# Designing an antibody Fv against SdhE

The target is FAD assembly factor SdhE from Niveibacterium: MSALKERVKWRSRRGLLELDIFFTRFYEQKLDTLSDAELETLLDLLTTDDIELWKWVGGREECPVEEWKGLIAAIRQS

Starting Fv, numbered sequentially along each chain: VH: QVQLVQSGAEVKKPGASVKVSCKASGYTFTDYYMHWVRQAPGQGLEWMGEIRPKSGATNYNEKFKSRVTMTRDTSTSTVYMELSSLRSEDTAVYYCARADFSVRFDLWGQGTTVTVSS VL: DIQMTQSPSSLSASVGDRVTITCRASQGVHYGLAWYQQKPGKAPKLLIYSVSSLHTGVPSRFSGSGSGTDFTFTISSLQPEDIATYYCQQNSNSIYTFGQGTKLEIK

Backbone model:
């Protein structure tokens, strides 16, 4: 596994059970198919505070960042 | 007690190498990334790179990539940063810093002064 | 690399003053913006992460705001112990960059 993929997985550990479940399932299905550009976008969106990220991934609010919406939707649907 | 303890000050000549150690204690060494940040006298902070202690995987600032090597020894909970082909502009304090999953540098070593002079 | 430019480079203020420091990124960093405090001879200390989230144990007089490329760090009422150099840092990608620092002095 590349260093970039390792880093993305590690930064996805939130200690918030529901979030961690979504990320675990998403990477089990998709990690090997994500481009470097998508992995860099994931690093960026993972700078978001846990509570805000949960609102988007959990579907309570729409992600306000247009370029992240596709990845957020894919994580939610996993 | 949770801490990072670095090796002592170094004085080097141009062209030499220096290897700085950073020993972690009081937490699970392999659960956090370790970063190196340097600060030249009177200057700001400069990120050099990171290592994942669990795997040994590294990611370097391109500025240093040809001269820096970061390693770790999980049996001693220690990371190392080696900088080769030293120049006078490498004179700085070198810090190790632990990062959590949000890249919060919440624990720093005390710093290691490296002086490069002829 | 994303360049981070702070202003001012230095400032002097009185105890009780509101202090504002700005940080400008060469490209958008979304939430990947943190603020660090460094006192002379000491390692930096994290104050704020994700633009506006206060790190544990940091006094509430410290705050952060901003979006896109323009970010602001504020001390609502300056205290004597706040003498330090302050750095912004972007961490929105796999390469991290710090601003050049802002030295804060008490008049």

All structures and changes in binding here come from computation, not measurement.

1. What do VL S50H and S94Y do to the starting design? They are predicted to destabilize the complex and are dropped. S50 originally hydrogen-bonds to the backbone of target T47, while S94 grazes target R7, E40 and L43. The larger rings may not fit, but the variant has no reliable modelled pose to confirm this.

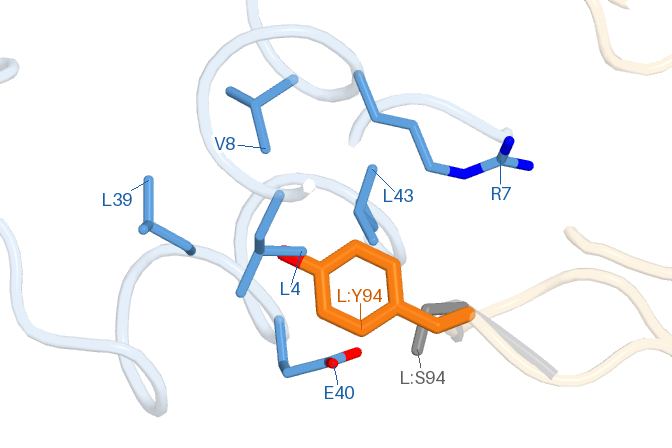
VL S94Y is overlaid on the earlier pose near target R7, E40 and L43, with the old side chain gray, the new one orange and target residues blue. Throughout, dashed lines are the polar contacts of just the one model drawn; the text counts only contacts that most of the models share.

2. How do VH D100G and VL S92K fare? The calculation strongly favors them, and this variant becomes the current lead. Where S92 makes a backbone hydrogen bond with target D44, K92 forms a salt bridge to it and a backbone hydrogen bond to target R11. D100 only brushes target W10, so glycine gives up little. The new charge pair may help, though neither substitution is tested alone.

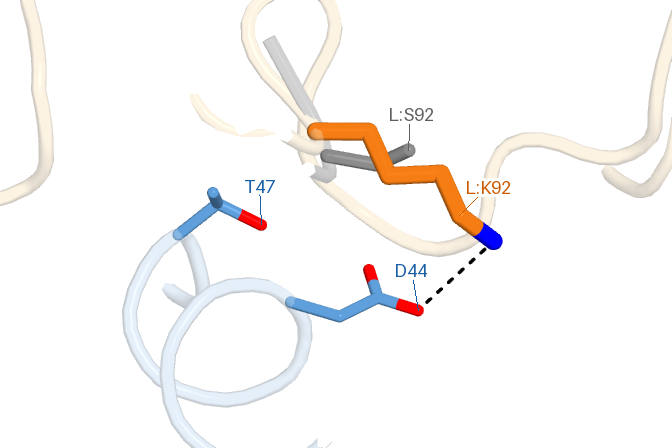
VL S92K is shown with target D44 and T47.

3. What follows from VH Y32D and VL Y96R? The pair is disfavored by the calculation and discarded. VH position 32 stays at the edge of target W10. VL Y96 hydrogen-bonds to target R11, whereas R96 puts a positive charge beside that arginine, making repulsion a likely cause.

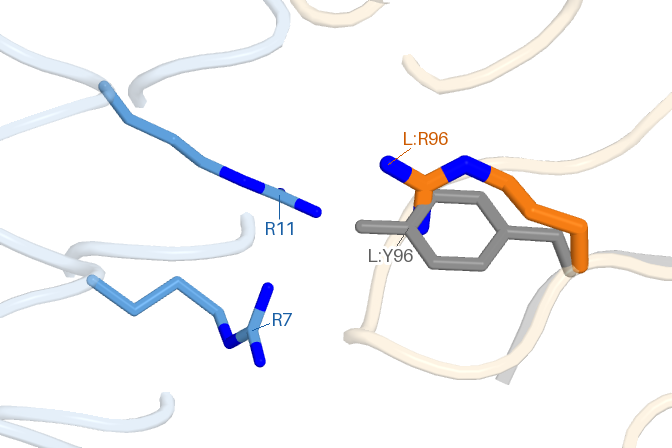
VL Y96R is shown with target R7 and R11.

4. What is the effect of VH A99E and F101R? They are predicted to stabilize the complex and join the current lead. A99 has no lasting contact, but E99 forms salt bridges with target R7 and R11 and rests against target W10. F101 lies against target R13 and R14; R101 lies along target W10 and R13 and hydrogen-bonds to their backbone. Charge pairing and backbone bonding could each contribute.

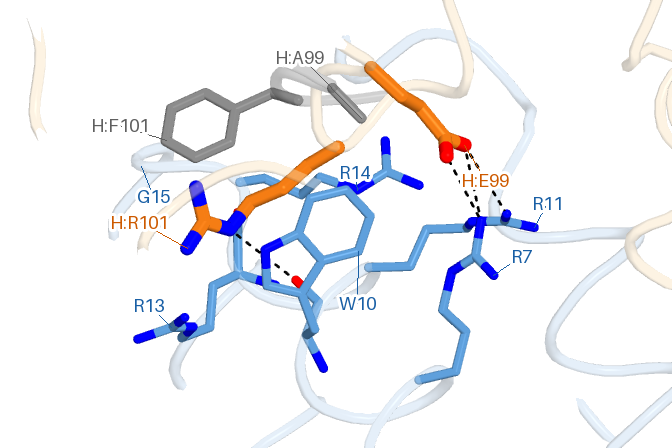
VH F101R and A99E are shown with target R7, W10, R11, R13 and R14.

5. How does the current lead respond to VH R101G and V103G with VL S53R and Y96W? The calculation disfavors the set, so it is not kept. R53, already touching target D49 as serine, gains salt bridges to target D49 and E52. However, G101 loses the arginine's contacts, G103 withdraws from target R11 and T47, and W96 touches target R7 without the tyrosine's hydrogen bond. The losses apparently outweigh the gain.

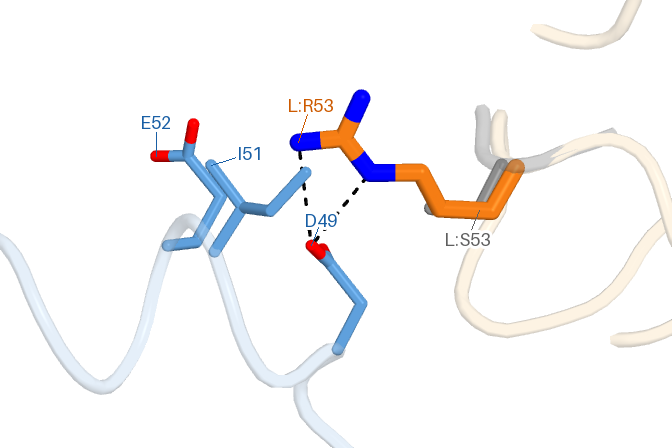
VL S53R is shown with target D49, I51 and E52.

6. What happens with VH Y32F, V103G and R104Y plus VL N93S? Predicted to stabilize the complex, this combination becomes the current lead. F32 sits more fully against target W10. R104 has no stable partner, while Y104 contacts target T47 and hydrogen-bonds to its backbone, perhaps replacing the contact lost with V103. S93 gives up a faint touch on target E40. Since V103G also appears in trial 5, its effect may depend on its companions.

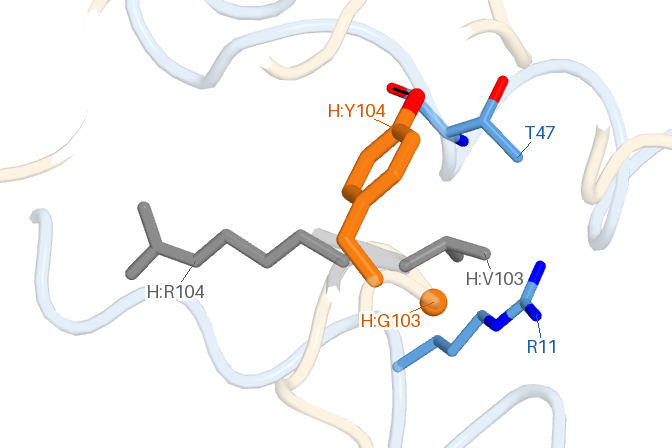
VH V103G and R104Y are shown with target R11 and T47.

7. What comes of VH E99D and R101Y with VL N91L and Y96D? They are predicted to destabilize the complex greatly and are rejected. D99 keeps the salt bridge to target R11 but loses target R7 and W10, probably because it is shorter. Y101 loses the backbone hydrogen bond to target W10, and L91 loosens contact with target T47. D96 loses the tyrosine's hydrogen bonds to target R7 and R11, suggesting that opposite charge is not enough without reach.

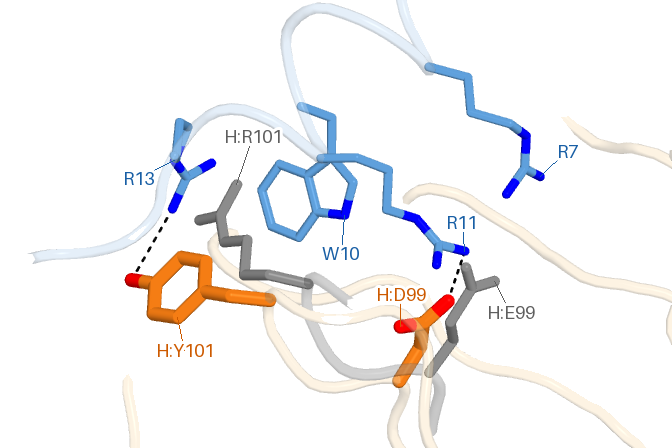
VH R101Y and E99D are shown with target R7, W10, R11 and R13.

8. How are VH S102Y and VL H30F judged? The calculation disfavors them, and the current lead stands. Y102 trades the serine's hydrogen bond to target R14 for one to target D50, with broader contact nearby. F30 still touches target V65 and W68, but cannot make the histidine's hydrogen bonds to target D44 and E67. This partly acidic patch seems to suit a polar ring.

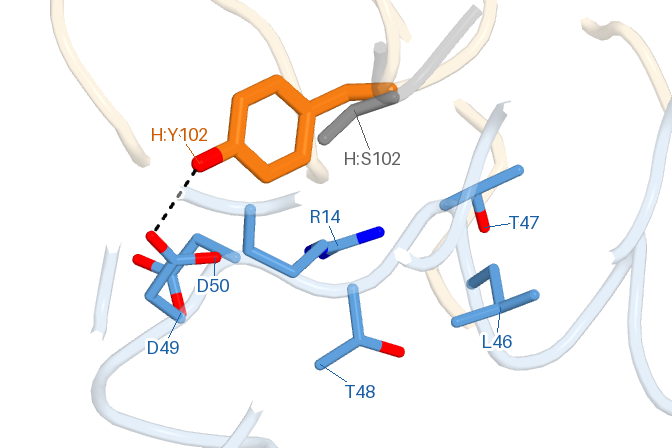
VH S102Y is shown with target R14, D49 and D50.

9. What do VH E50Q and VL Y31R change? Predicted stability is about the same, and neither is adopted. Neutral Q50 loses the salt bridge to target R7. R31 keeps the tyrosine's contacts with target T48, W56 and W68 and adds a salt bridge to target E52, while VL H30 loses target D44. Gains and losses may cancel.

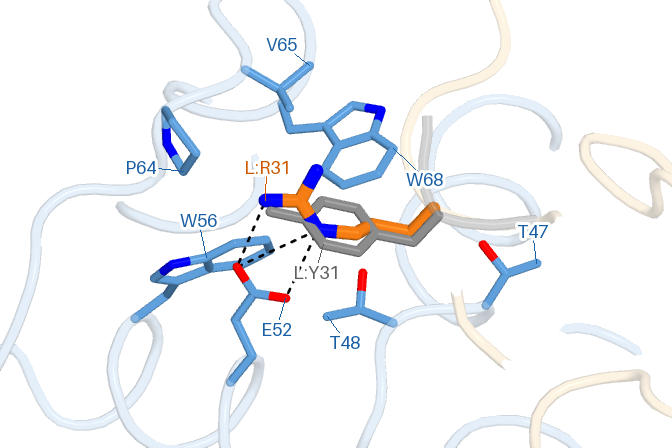
VL Y31R is shown with target T48, E52, W56 and W68.

10. Where do VH Y33F, R101W and Y104R with VL K92S take the design? The calculation strongly disfavors this variant, and it is set aside. F33 retains target R7 and W10, and S92 returns to backbone bonding with target D44. W101 covers target W10, R13 and R14 without the arginine's hydrogen bond, while R104 lets go of target T47. Losing bonds to the target backbone at VH 101 and 104 is a plausible cause.

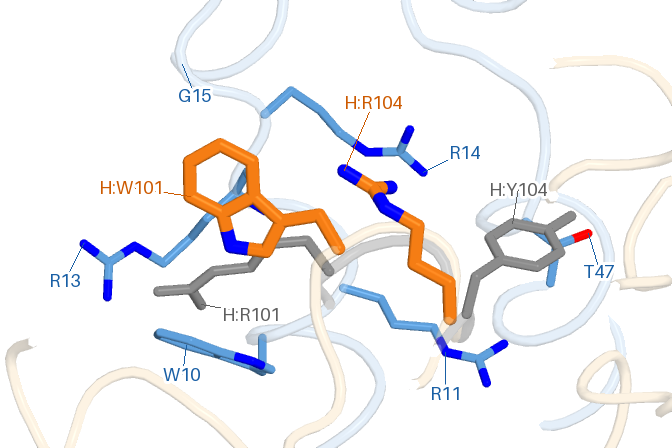
VH R101W and Y104R are shown with target W10, R13, R14 and T47.

11. What results from VH R101P and S102Y with VL Y31Q and K92R? A large destabilization is predicted, so the current lead remains. R92 forms salt bridges with target D44 and E67, and Y102 again hydrogen-bonds to target D50. But P101 leaves target W10 and only skims target R13, and Q31 loses target W56. These losses probably dominate, and proline may also constrain CDR-H3.

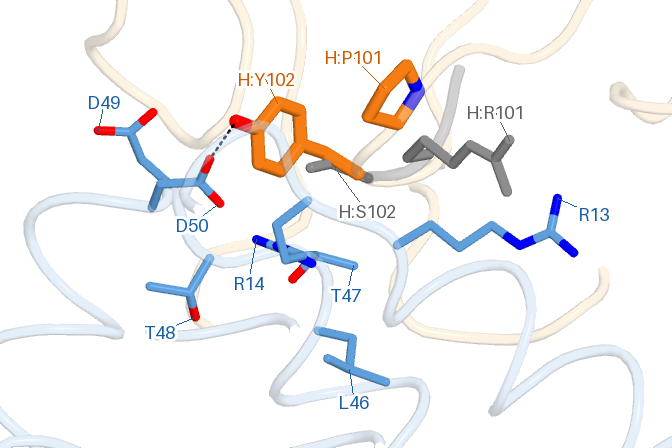
VH S102Y and R101P are shown with target R13, R14, D49 and D50.

12. How do VH R101W and G103D perform together? They are strongly disfavored by the calculation and are not retained. W101 keeps target R13 but loses target W10. Like the glycine before it, D103 only brushes target R11 and forms no salt bridge. VH E99 loses its own bridge to target R11, and VH Y104 its hydrogen bond to target T47, suggesting a wider disturbance of CDR-H3.

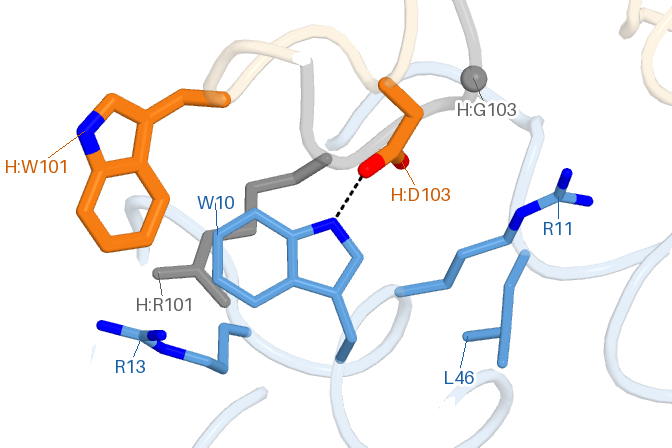
VH R101W and G103D are shown with target W10, R11, R13 and L46.

13. What about VL H30N and S50W? They are predicted to destabilize the complex severely and are abandoned. In the current lead, H30 bonds to target D44 and E67, and S50 nestles against target T48 and D49, hydrogen-bonding to the target backbone. No trustworthy pose emerges, so the new contacts are unknown. As in trial 1, a ring at VL 50 may be too bulky.

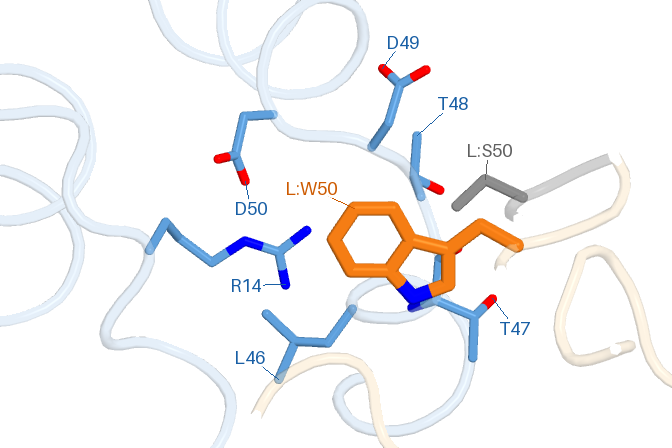
VL S50W is shown with target T47, T48, D49 and D50.

14. What do VH F32L, G100Y and R101K with VL Y96F bring? The calculation disfavors them by a wide margin, leaving the current lead unchanged. L32 still meets target W10, and Y100 finds no lasting partner. K101 leaves target W10 and R13 for a salt bridge with target D50, so positive charge alone does not seem to reproduce arginine's role. F96 lacks the hydroxyl needed to bond to target R7 and R11.

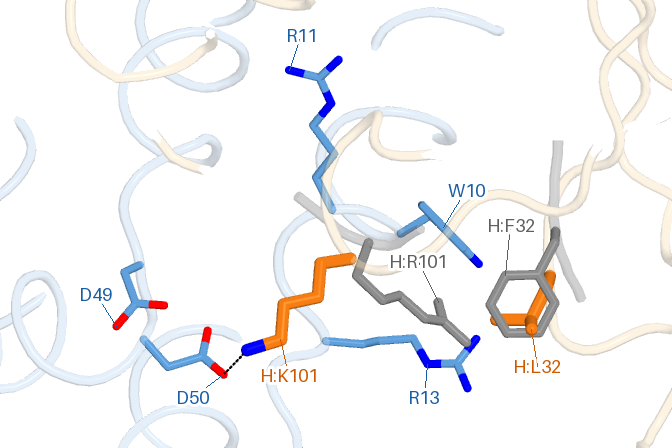
VH R101K and F32L are shown with target W10, R13 and D50.

15. How does the complex take VH E99F and Y104H with VL S50G and S53A? It is predicted to be destabilized, and the set is dropped. F99 keeps target W10 but cannot form salt bridges with target R7 and R11. H104 loses target T47, G50 loses the serine's backbone hydrogen bonds, and A53 touches target D49 without bonding to it. Each removes a polar interaction, which likely explains the decline.

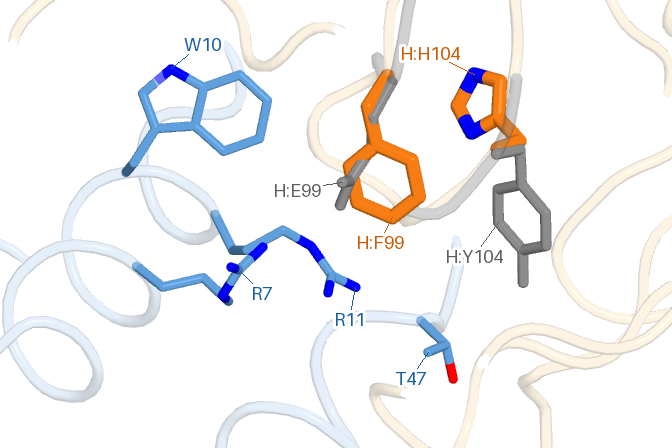
VH E99F and Y104H are shown with target R7, W10, R11 and T47.

The best design is the one from trial 6, carrying VH Y32F, A99E, D100G, F101R, V103G and R104Y with VL S92K and N93S. Its modelled interface is confident, and the calculation strongly favors it over the start.

Final sequence: VH: QVQLVQSGAEVKKPGASVKVSCKASGYTFTDFYMHWVRQAPGQGLEWMGEIRPKSGATNYNEKFKSRVTMTRDTSTSTVYMELSSLRSEDTAVYYCAREGRSGYFDLWGQGTTVTVSS VL: DIQMTQSPSSLSASVGDRVTITCRASQGVHYGLAWYQQKPGKAPKLLIYSVSSLHTGVPSRFSGSGSGTDFTFTISSLQPEDIATYYCQQNKSSIYTFGQGTKLEIK

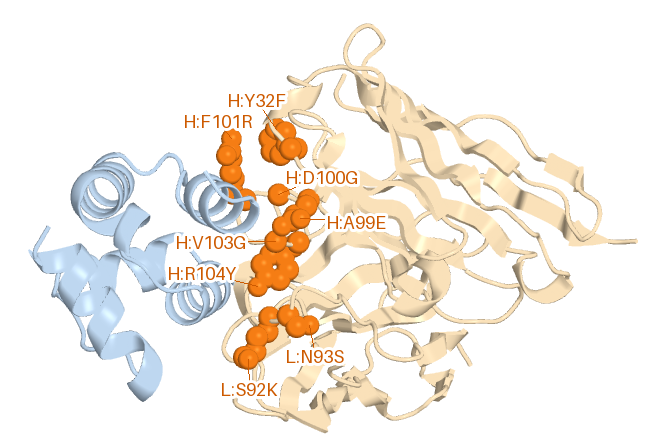
The final complex shows the target in pale blue, the binder in pale orange and side chains differing from the start as orange spheres.

What does SdhE want from a binder? Because every trial combines substitutions, preferences at single positions are inferred. Around target R7, W10 and R11, the predictions favor a long acidic side chain at VH 99, a tyrosine hydroxyl at VL 96 and aromatic rings at VH 32 and 33. They favor arginine at VH 101, bonding to the backbone of target W10; every set replacing it is disfavored.

Along target T47 to D49, they favor tyrosine at VH 104 and a small hydrogen-bond donor at VL 50. Around target D44, W56 and W68, they favor histidine at VL 30, lysine at VL 92 and a large side chain such as tyrosine or arginine at VL 31. They weigh against bulky rings at VL 50, positive charge at VL 96, and giving up established hydrogen bonds for new salt bridges at the rim.